Designing a small helical binder for a bacterial thioredoxin

The chemical problem at this site is how to grip a surface where positively charged arginines and lysines surround greasy side chains and a stretch of β-strand. Charged groups pay a price for leaving water, so a binder has to compensate any that it covers. The target is a thioredoxin from Bacteroidia, possibly just one domain of the protein, and the binder has 77 residues.

Target sequence: MSKRFYRIVKSGRPILVDFYADWCIPCRLMPPVLKEVKVQYKEKVRIIKVNVDHYPDIATRYHIHNIPAVLLFHDGKIKWSGVGVQKLTDISIALKEILI

Starting design: DEEEEEDRILQIALDIMEELYGEIFDLNKEMPELTQVVREASRRVRRARRRGRRRGRRALRRLIRRLVRRAARRRNQ

The predicted pose of the binder on its target:
Amino acid sequence: MSKRFYRIVKSGRPILVDFYADWCIPCRLMPPVLKEVKVQYKEKVRIIKVNVDHYPDIATRYHIHNIPAVLLFHDGKIKWSGVGVQKLTDISIALKEILI
Amino acid sequence: DEEEEEDRILQIALDIMEELYGEIFDLNKEMPELTQVVREASRRVRRARRRGRRRGRRALRRLIRRLVRRAARRRNQ
């Protein structure tokens, strides 16, 4: 299962990954932000949520120690990361650097 | 090559699942169905290739959509 995640992030399309857990109350602030990102960027970005309790190997691989956390992948490489609750503007700045 | 074909199948399946379940993919909820769809689509593509046939992108997308919808019915049962 986790191997397929690695292939997902190797896409030529930017992939935004939100790391969360059910016990993480601040993580609940992220879904509205992610929906706004998807509205603005549509098919130009793919958005994936990862529950760290269900996929601890993915969290360990990318050194996710605090949640919520967001990674931005392009061609399998991490281009940007944010720890804590992110805003649309934070993510948009990161995407602007990739989507030229 | 075969790895590029599987990646193409994977991306199409993700696109279709986003259309059906919402635009954000939750790995915990969706990975079993994604795995099933990619495996079956890959099997059918390999079978067709052994018979000298290749699907175009639109035909491949139609196949994968059918497989996603079939898997969704089983998921809701």

All structures and binding effects here are computed estimates, and only experiments could confirm them.

At the start, the binder's first helix lies against target Arg7, Ile8 and Arg46. A loop then runs along the target strand at Ile47 to Lys49, and the second helix reaches target Arg4, His54 and Tyr55. Each step edits the binder and is compared with the working design, the best so far.

Q: What do Gln11→Met and Glu18→Asp in the first helix do, together with Ile24→Gly in the loop?

A: Computed binding goes down. Met11 touches target Ile8 but gives up glutamine's hydrogen bond to target Arg46. The shorter Asp18 keeps a salt bridge to target Lys38 and loses the one to Arg46, while Gly24 leaves target Leu34 and Lys35 uncovered. Any of these could contribute, and the starting design stays.

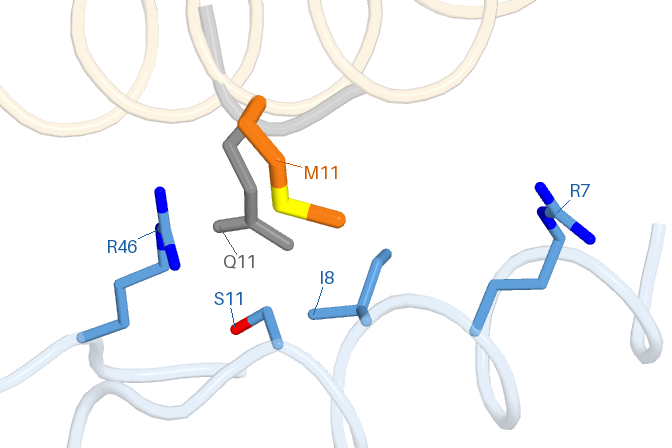
Gln11→Met near target Ile8, Ser11 and Arg46, with the old side chain gray, the new one orange and target residues blue. Here and below, any dashes link polar atoms that lie close in one sampled model; the text goes by what most predictions agree on, which may be fewer bonds.

Q: How about Gln11→Asp, with Phe25→Ile in the loop and Thr35→Asn in the second helix?

A: This is a better predicted binder, and all three edits enter the working design. Asp11 forms a salt bridge with target Arg46, where glutamine offered a neutral hydrogen bond. Ile25 preserves the backbone hydrogen bonds to target Ile47 and Lys49, and Asn35 still hydrogen-bonds to target Arg4. The new charge pair is a plausible cause, though it is not tested alone.

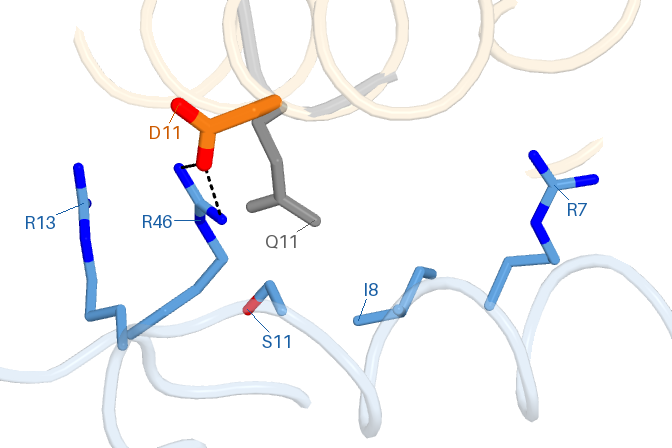
Gln11→Asp beside target Arg13 and Arg46.

Q: What follows from Leu10→Tyr and Glu18→Gln in the first helix?

A: The predicted loss is large, with no reliable placement of the binder. Leu10 had rested against target Arg4, Arg7 and Ile8, where a tyrosine ring may be too big. Glutamine also removes the charge that paired with target Lys38 and Arg46. Neither edit is kept.

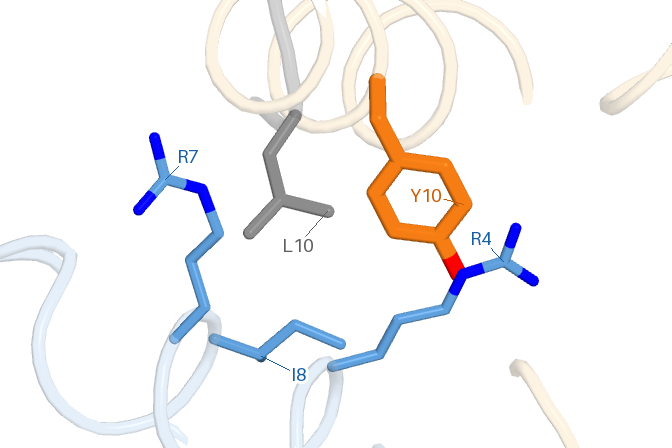
Leu10→Tyr near target Arg4, Arg7 and Ile8.

Q: What happens with Glu23→Leu in the loop and Ala41→Gly in the second helix?

A: Computed binding drops sharply, and the complex has no dependable arrangement, so both are dropped. Glu23 had leaned on target Lys38, whose charged tip leucine cannot complement. Ala41 had no lasting target contact, but glycine could loosen its helix.

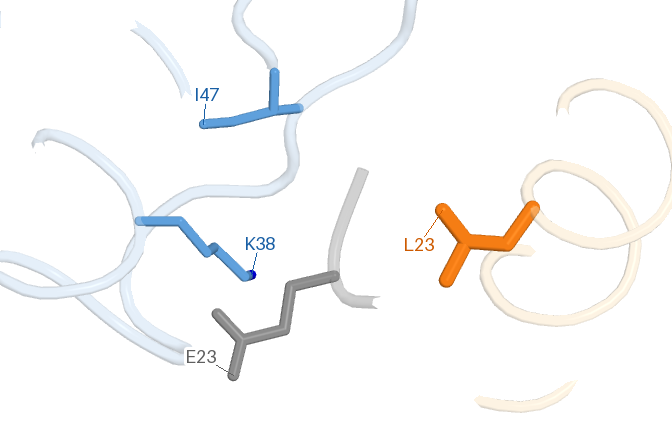
Glu23→Leu near target Lys38 and Ile47, overlaid on the earlier design's pose.

Q: And Leu14→His in the first helix, with Glu23→Ile and Asp26→Ser in the loop?

A: The variant is a much poorer predicted binder, its position uncertain, and it is set aside. Histidine puts a polar ring where Leu14 met target Ile8 and Arg46. The other edits remove acids beside target Lys38 and Tyr20, so the cause cannot be singled out.

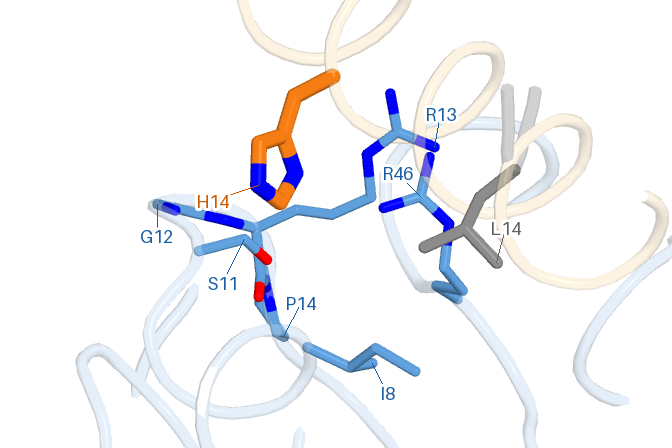
Leu14→His near target Ile8, Arg13 and Arg46, overlaid on the earlier design's pose.

Q: What comes of Glu6→Lys in the first helix and Leu27→Phe at the start of the second?

A: This version is predicted to bind more weakly and is not kept. Reversing the charge at position 6 ends a salt bridge to target Arg7. Phe27 occupies leucine's patch of target Phe5, Ile48, Val50 and Tyr55, but the backbone hydrogen bond to Tyr55 disappears. Binder Asp26 also loses some contact, suggesting that the ring shifts the neighboring loop.

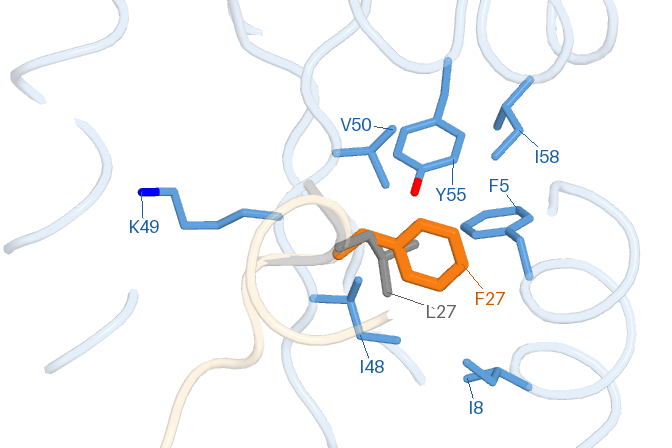
Leu27→Phe among target Phe5, Ile48, Val50 and Tyr55.

Q: What does Glu23→Gly do alone?

A: Computed binding goes up, and Gly23 joins the working design. Glutamate had lain against target Lys38, whereas glycine only grazes it, so the contacts do not explain the gain. Perhaps the loop turns more easily with a small residue here.

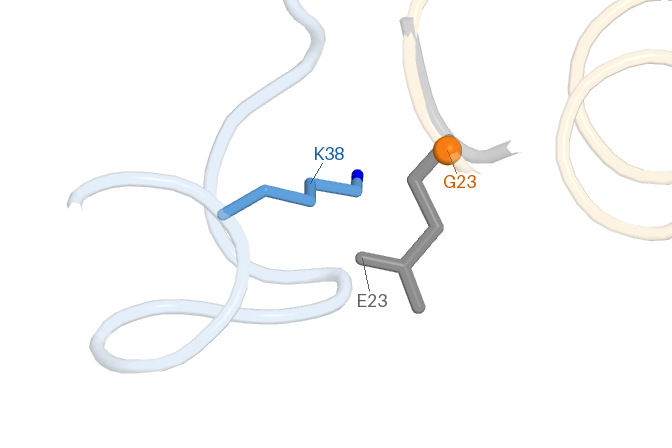
Glu23→Gly beside target Lys38.

Q: What about Asp26→Gly, farther along the loop?

A: A large predicted loss follows, with no trustworthy bound structure, so Asp26 stays. It hydrogen-bonds to target Tyr20 and rests against both that ring and target Lys49. Since this is the only edit, the side chain probably matters, either as an anchor or by steadying the loop.

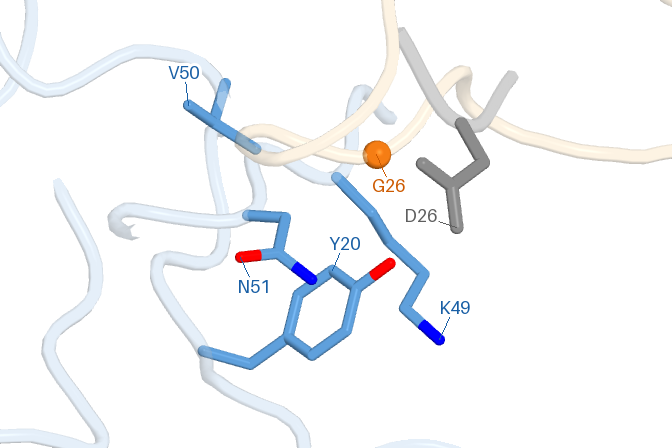
Asp26→Gly near target Tyr20 and Lys49, overlaid on the earlier design's pose.

Q: How does Leu10→Glu fare?

A: Predicted binding is about the same, and leucine remains. Glutamate gives up contact with target Arg7 and Ile8 but forms a salt bridge with target Arg4. The charge pair seems to offset the lost nonpolar contact.

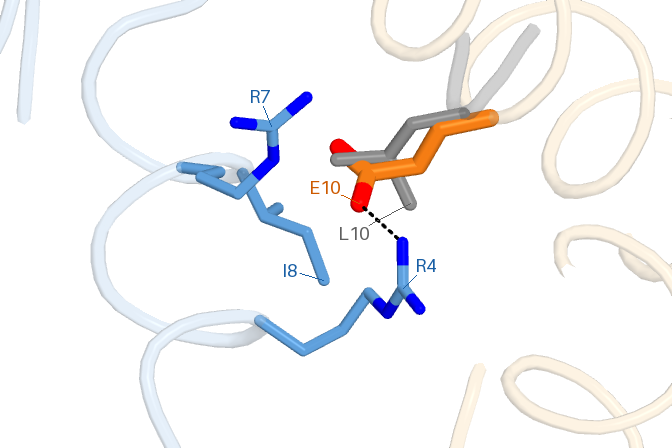
Leu10→Glu near target Arg4, Arg7 and Ile8.

Q: What results from combining Asp11→Tyr, Glu18→Gln and Leu27→Phe?

A: The combination is a poorer predicted binder and is discarded. Asp11 had been bridging to target Arg13 as well as Arg46, while tyrosine instead hydrogen-bonds to the backbone of target Arg7. Gln18 trades its salt bridges for a hydrogen bond to target Lys38. Phe27 keeps its backbone bonds this time and reaches target Ile8, so the missing charges are the likelier explanation.

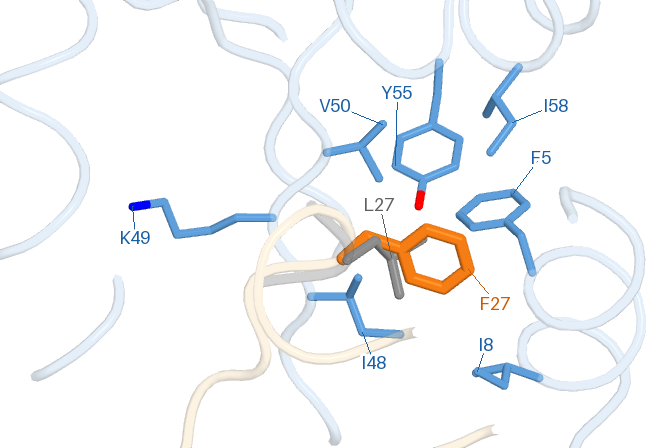
Leu27→Phe among target Phe5, Ile8, Ile48 and Tyr55.

Q: What do Asp15→Ser and Leu20→Met in the first helix do, along with Arg44→Val in the second?

A: Computed binding hardly moves, and the working design stands. Ser15 replaces salt bridges to target Arg13 and Arg46 with a hydrogen bond to Arg46. Binder Asp11 already serves both arginines, which may soften the change. Positions 20 and 44 make no steady target contact before or after.

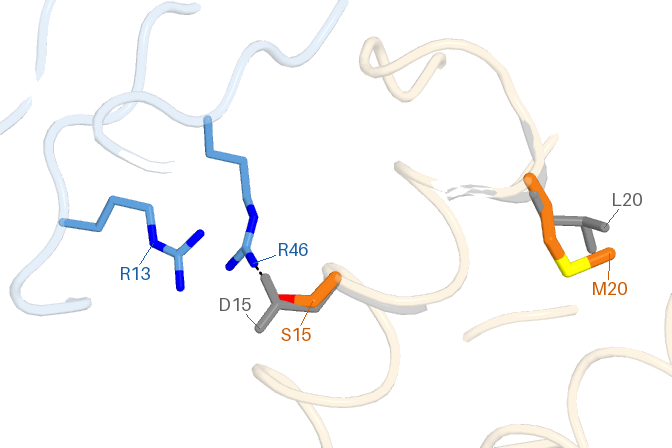
Asp15→Ser and Leu20→Met, with target Arg13 and Arg46.

Q: And Leu27→Met by itself?

A: There is no clear predicted change, so Leu27 is retained. Methionine keeps leucine's contacts and backbone hydrogen bonds and extends to target Ile58. A flexible nonpolar chain apparently suits this patch about equally well.

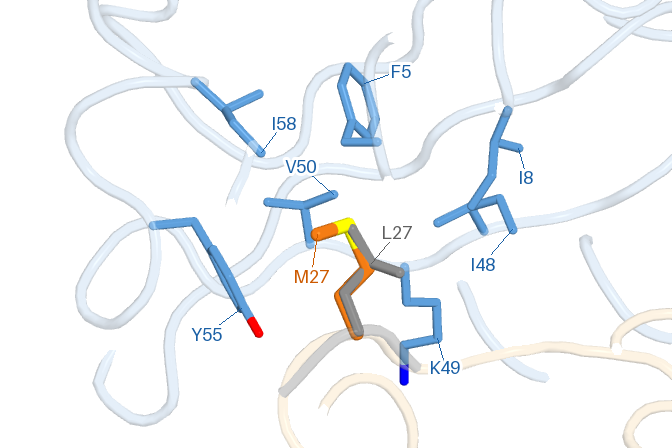
Leu27→Met among target Phe5, Val50, Tyr55 and Ile58.

Q: What is the effect of Leu14→Glu with Glu18→Ala?

A: The design is predicted to bind far more weakly, and both edits are dropped. Glu14 leaves target Ile8 and Arg46 for salt bridges with target Arg4 and Arg7, which suggests that the helix has shifted. Ala18 loses hold of target Lys38 and Arg46. The new charge pairs do not seem to repay these losses.

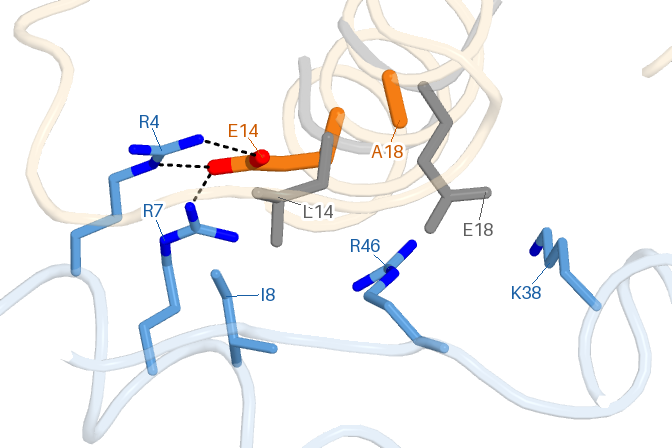
Leu14→Glu and Glu18→Ala, with target Arg4, Arg7, Ile8, Lys38 and Arg46.

Q: How do Glu3→Tyr and Leu14→Val in the first helix fare with Val38→Trp in the second?

A: They bring a predicted loss and are not adopted. Tyr3 forfeits a salt bridge to target Arg7. Val14 still meets target Ile8 and Arg46, and Trp38 touches target Arg4 as valine did. However, binder Glu18 loses its bridge to Arg46, and binder Arg39 comes close to Arg4, where like charges may repel.

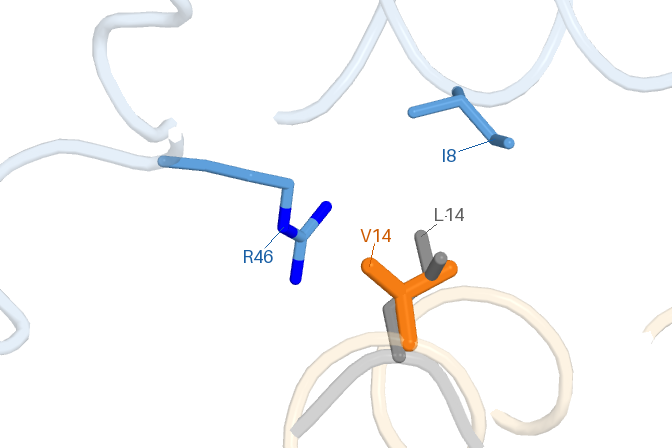
Leu14→Val beside target Ile8 and Arg46.

Q: What does Gly23→Asp do in the loop?

A: Computed binding stays roughly level, and glycine is kept. Aspartate restores contact with target Lys38, while binder Glu3 loses its link to target Arg7. With glycine and aspartate both ahead of glutamate, shortness may matter more here than charge.

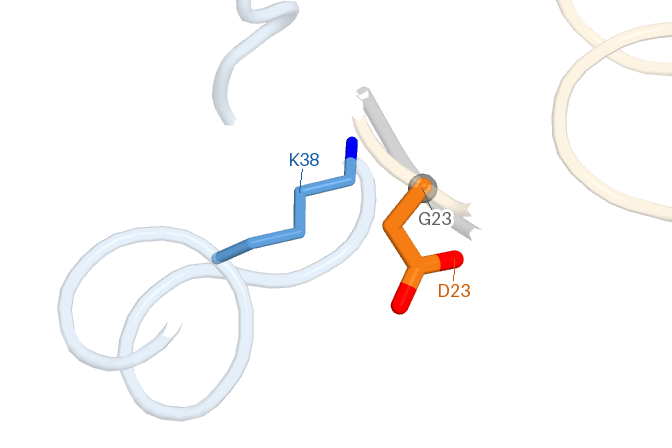
Gly23→Asp beside target Lys38.

Q: What about Glu18→His with Leu27→Trp?

A: Computed binding falls steeply, leaving the working design unchanged. His18 touches target Arg46 and hydrogen-bonds to the backbone of target Ile47, but the salt bridges are gone. Trp27 spreads to target Arg4 and Ile8 and loses the backbone bond to target Tyr55. The broader contact may reflect crowding.

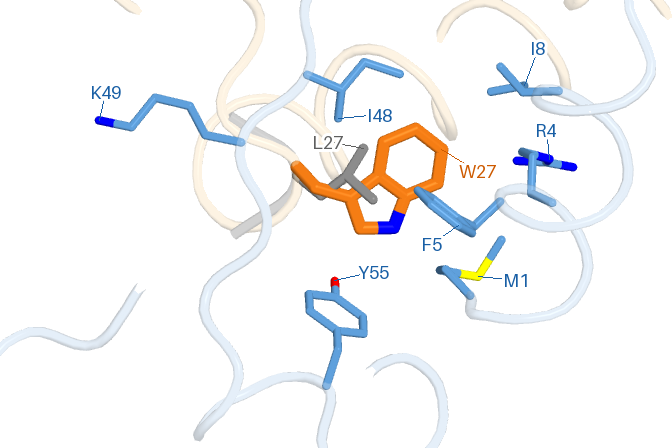
Leu27→Trp among target Arg4, Phe5, Ile8 and Tyr55.

Q: What happens under Glu6→Ser, Glu18→Gln and Ile25→Lys?

A: The result is a far poorer predicted binder with no convincing docked position, and it is rejected. The first two edits remove acids that paired with target Arg4, Lys38 and Arg46. Lys25 puts a positive charge where isoleucine met target Ile48. All three make the binder more positive, which probably suits this basic surface badly.

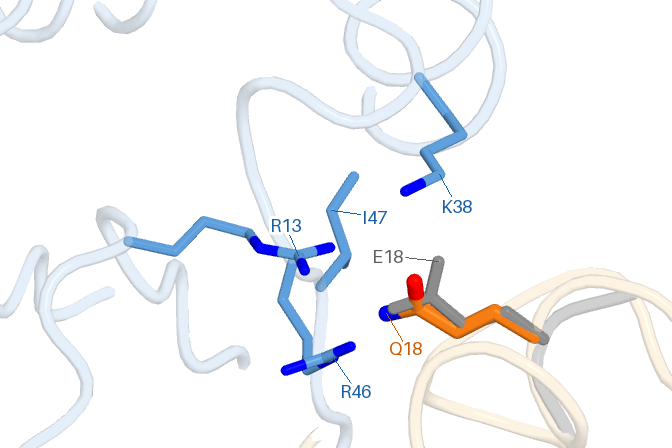
Glu18→Gln near target Lys38 and Arg46, overlaid on the earlier design's pose.

Q: What follows from Ile25→Met in the loop and Met31→Val in the second helix?

A: The predicted loss is large, and neither is carried forward. Met25 retains the backbone bonds to the target strand and the contact with target Ile48. Val31 leaves target Arg4, which methionine touched, and just brushes target Tyr55. These modest changes do not account for so large a drop.

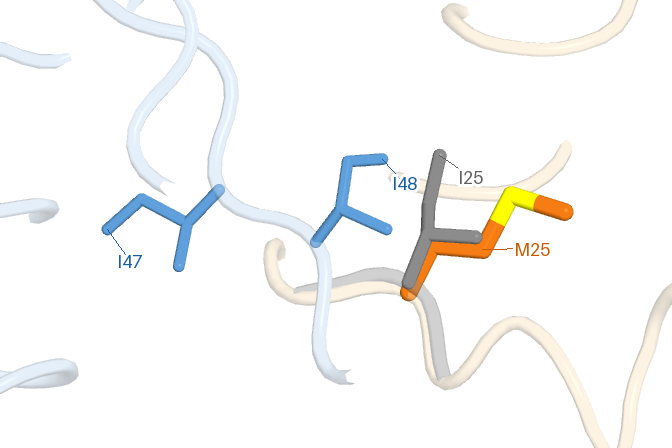
Ile25→Met beside target Ile47 and Ile48.

Q: How do Asn28→Gln and Arg39→Asp in the second helix turn out?

A: They give a predicted gain, and both join the working design. Gln28 lies against target His54 and hydrogen-bonds to it, as asparagine did. Arg39 had no steady partner, whereas Asp39 forms a salt bridge with target Arg4. The charge reversal is an appealing explanation, although the edits are not separated.

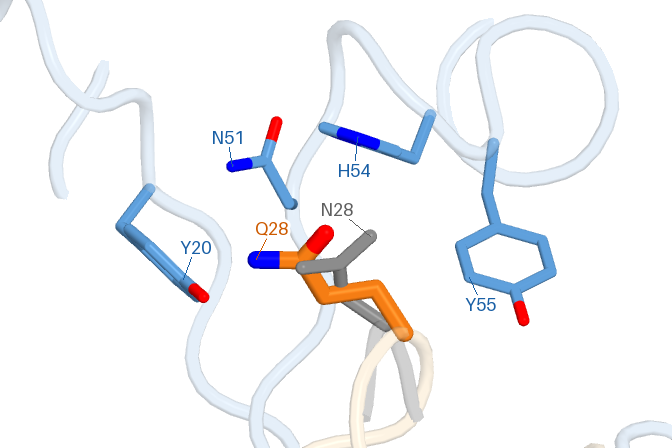
Asn28→Gln near target His54 and Tyr55.

This working design is the best overall, carrying Gln11→Asp, Glu23→Gly, Phe25→Ile, Asn28→Gln, Thr35→Asn and Arg39→Asp. It is predicted to bind far more tightly than the start, with a confidently modelled interface.

Final design: DEEEEEDRILDIALDIMEELYGGIIDLQKEMPELNQVVDEASRRVRRARRRGRRRGRRALRRLIRRLVRRAARRRNQ

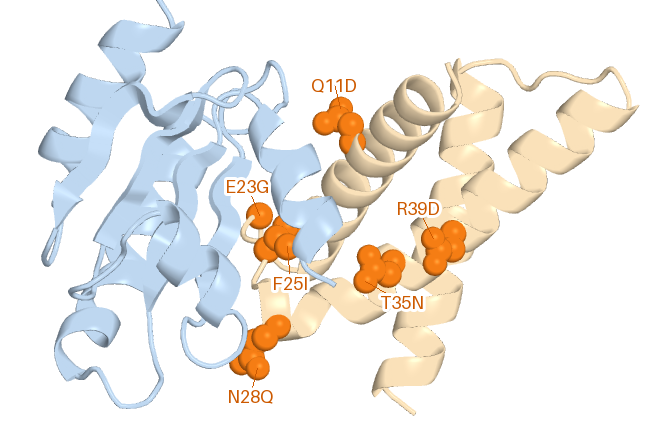
The whole final complex, with the target pale blue, the binder pale orange and side chains that differ from the start as orange spheres.

The predictions favor acids facing the target's basic residues: binder Asp11 at target Arg13 and Arg46, Glu18 at Lys38 and Arg46, and Glu6 and Asp39 at Arg4. Every variant that replaces Glu18 is a poorer predicted binder, though each carries other edits too. Binder positions 10 and 15 appear more tolerant.

Along the target strand, the predictions favor backbone hydrogen bonds from binder positions 25 and 27, isoleucine at 24 and 25, a short residue at 23, and Asp26 against target Tyr20. The nonpolar patches suit leucine at binder position 14 and leucine or methionine at 27. They argue against glycine at 26 and, less directly, against aromatic rings at 27, polar groups at 14 and added positive charge near the target's arginines.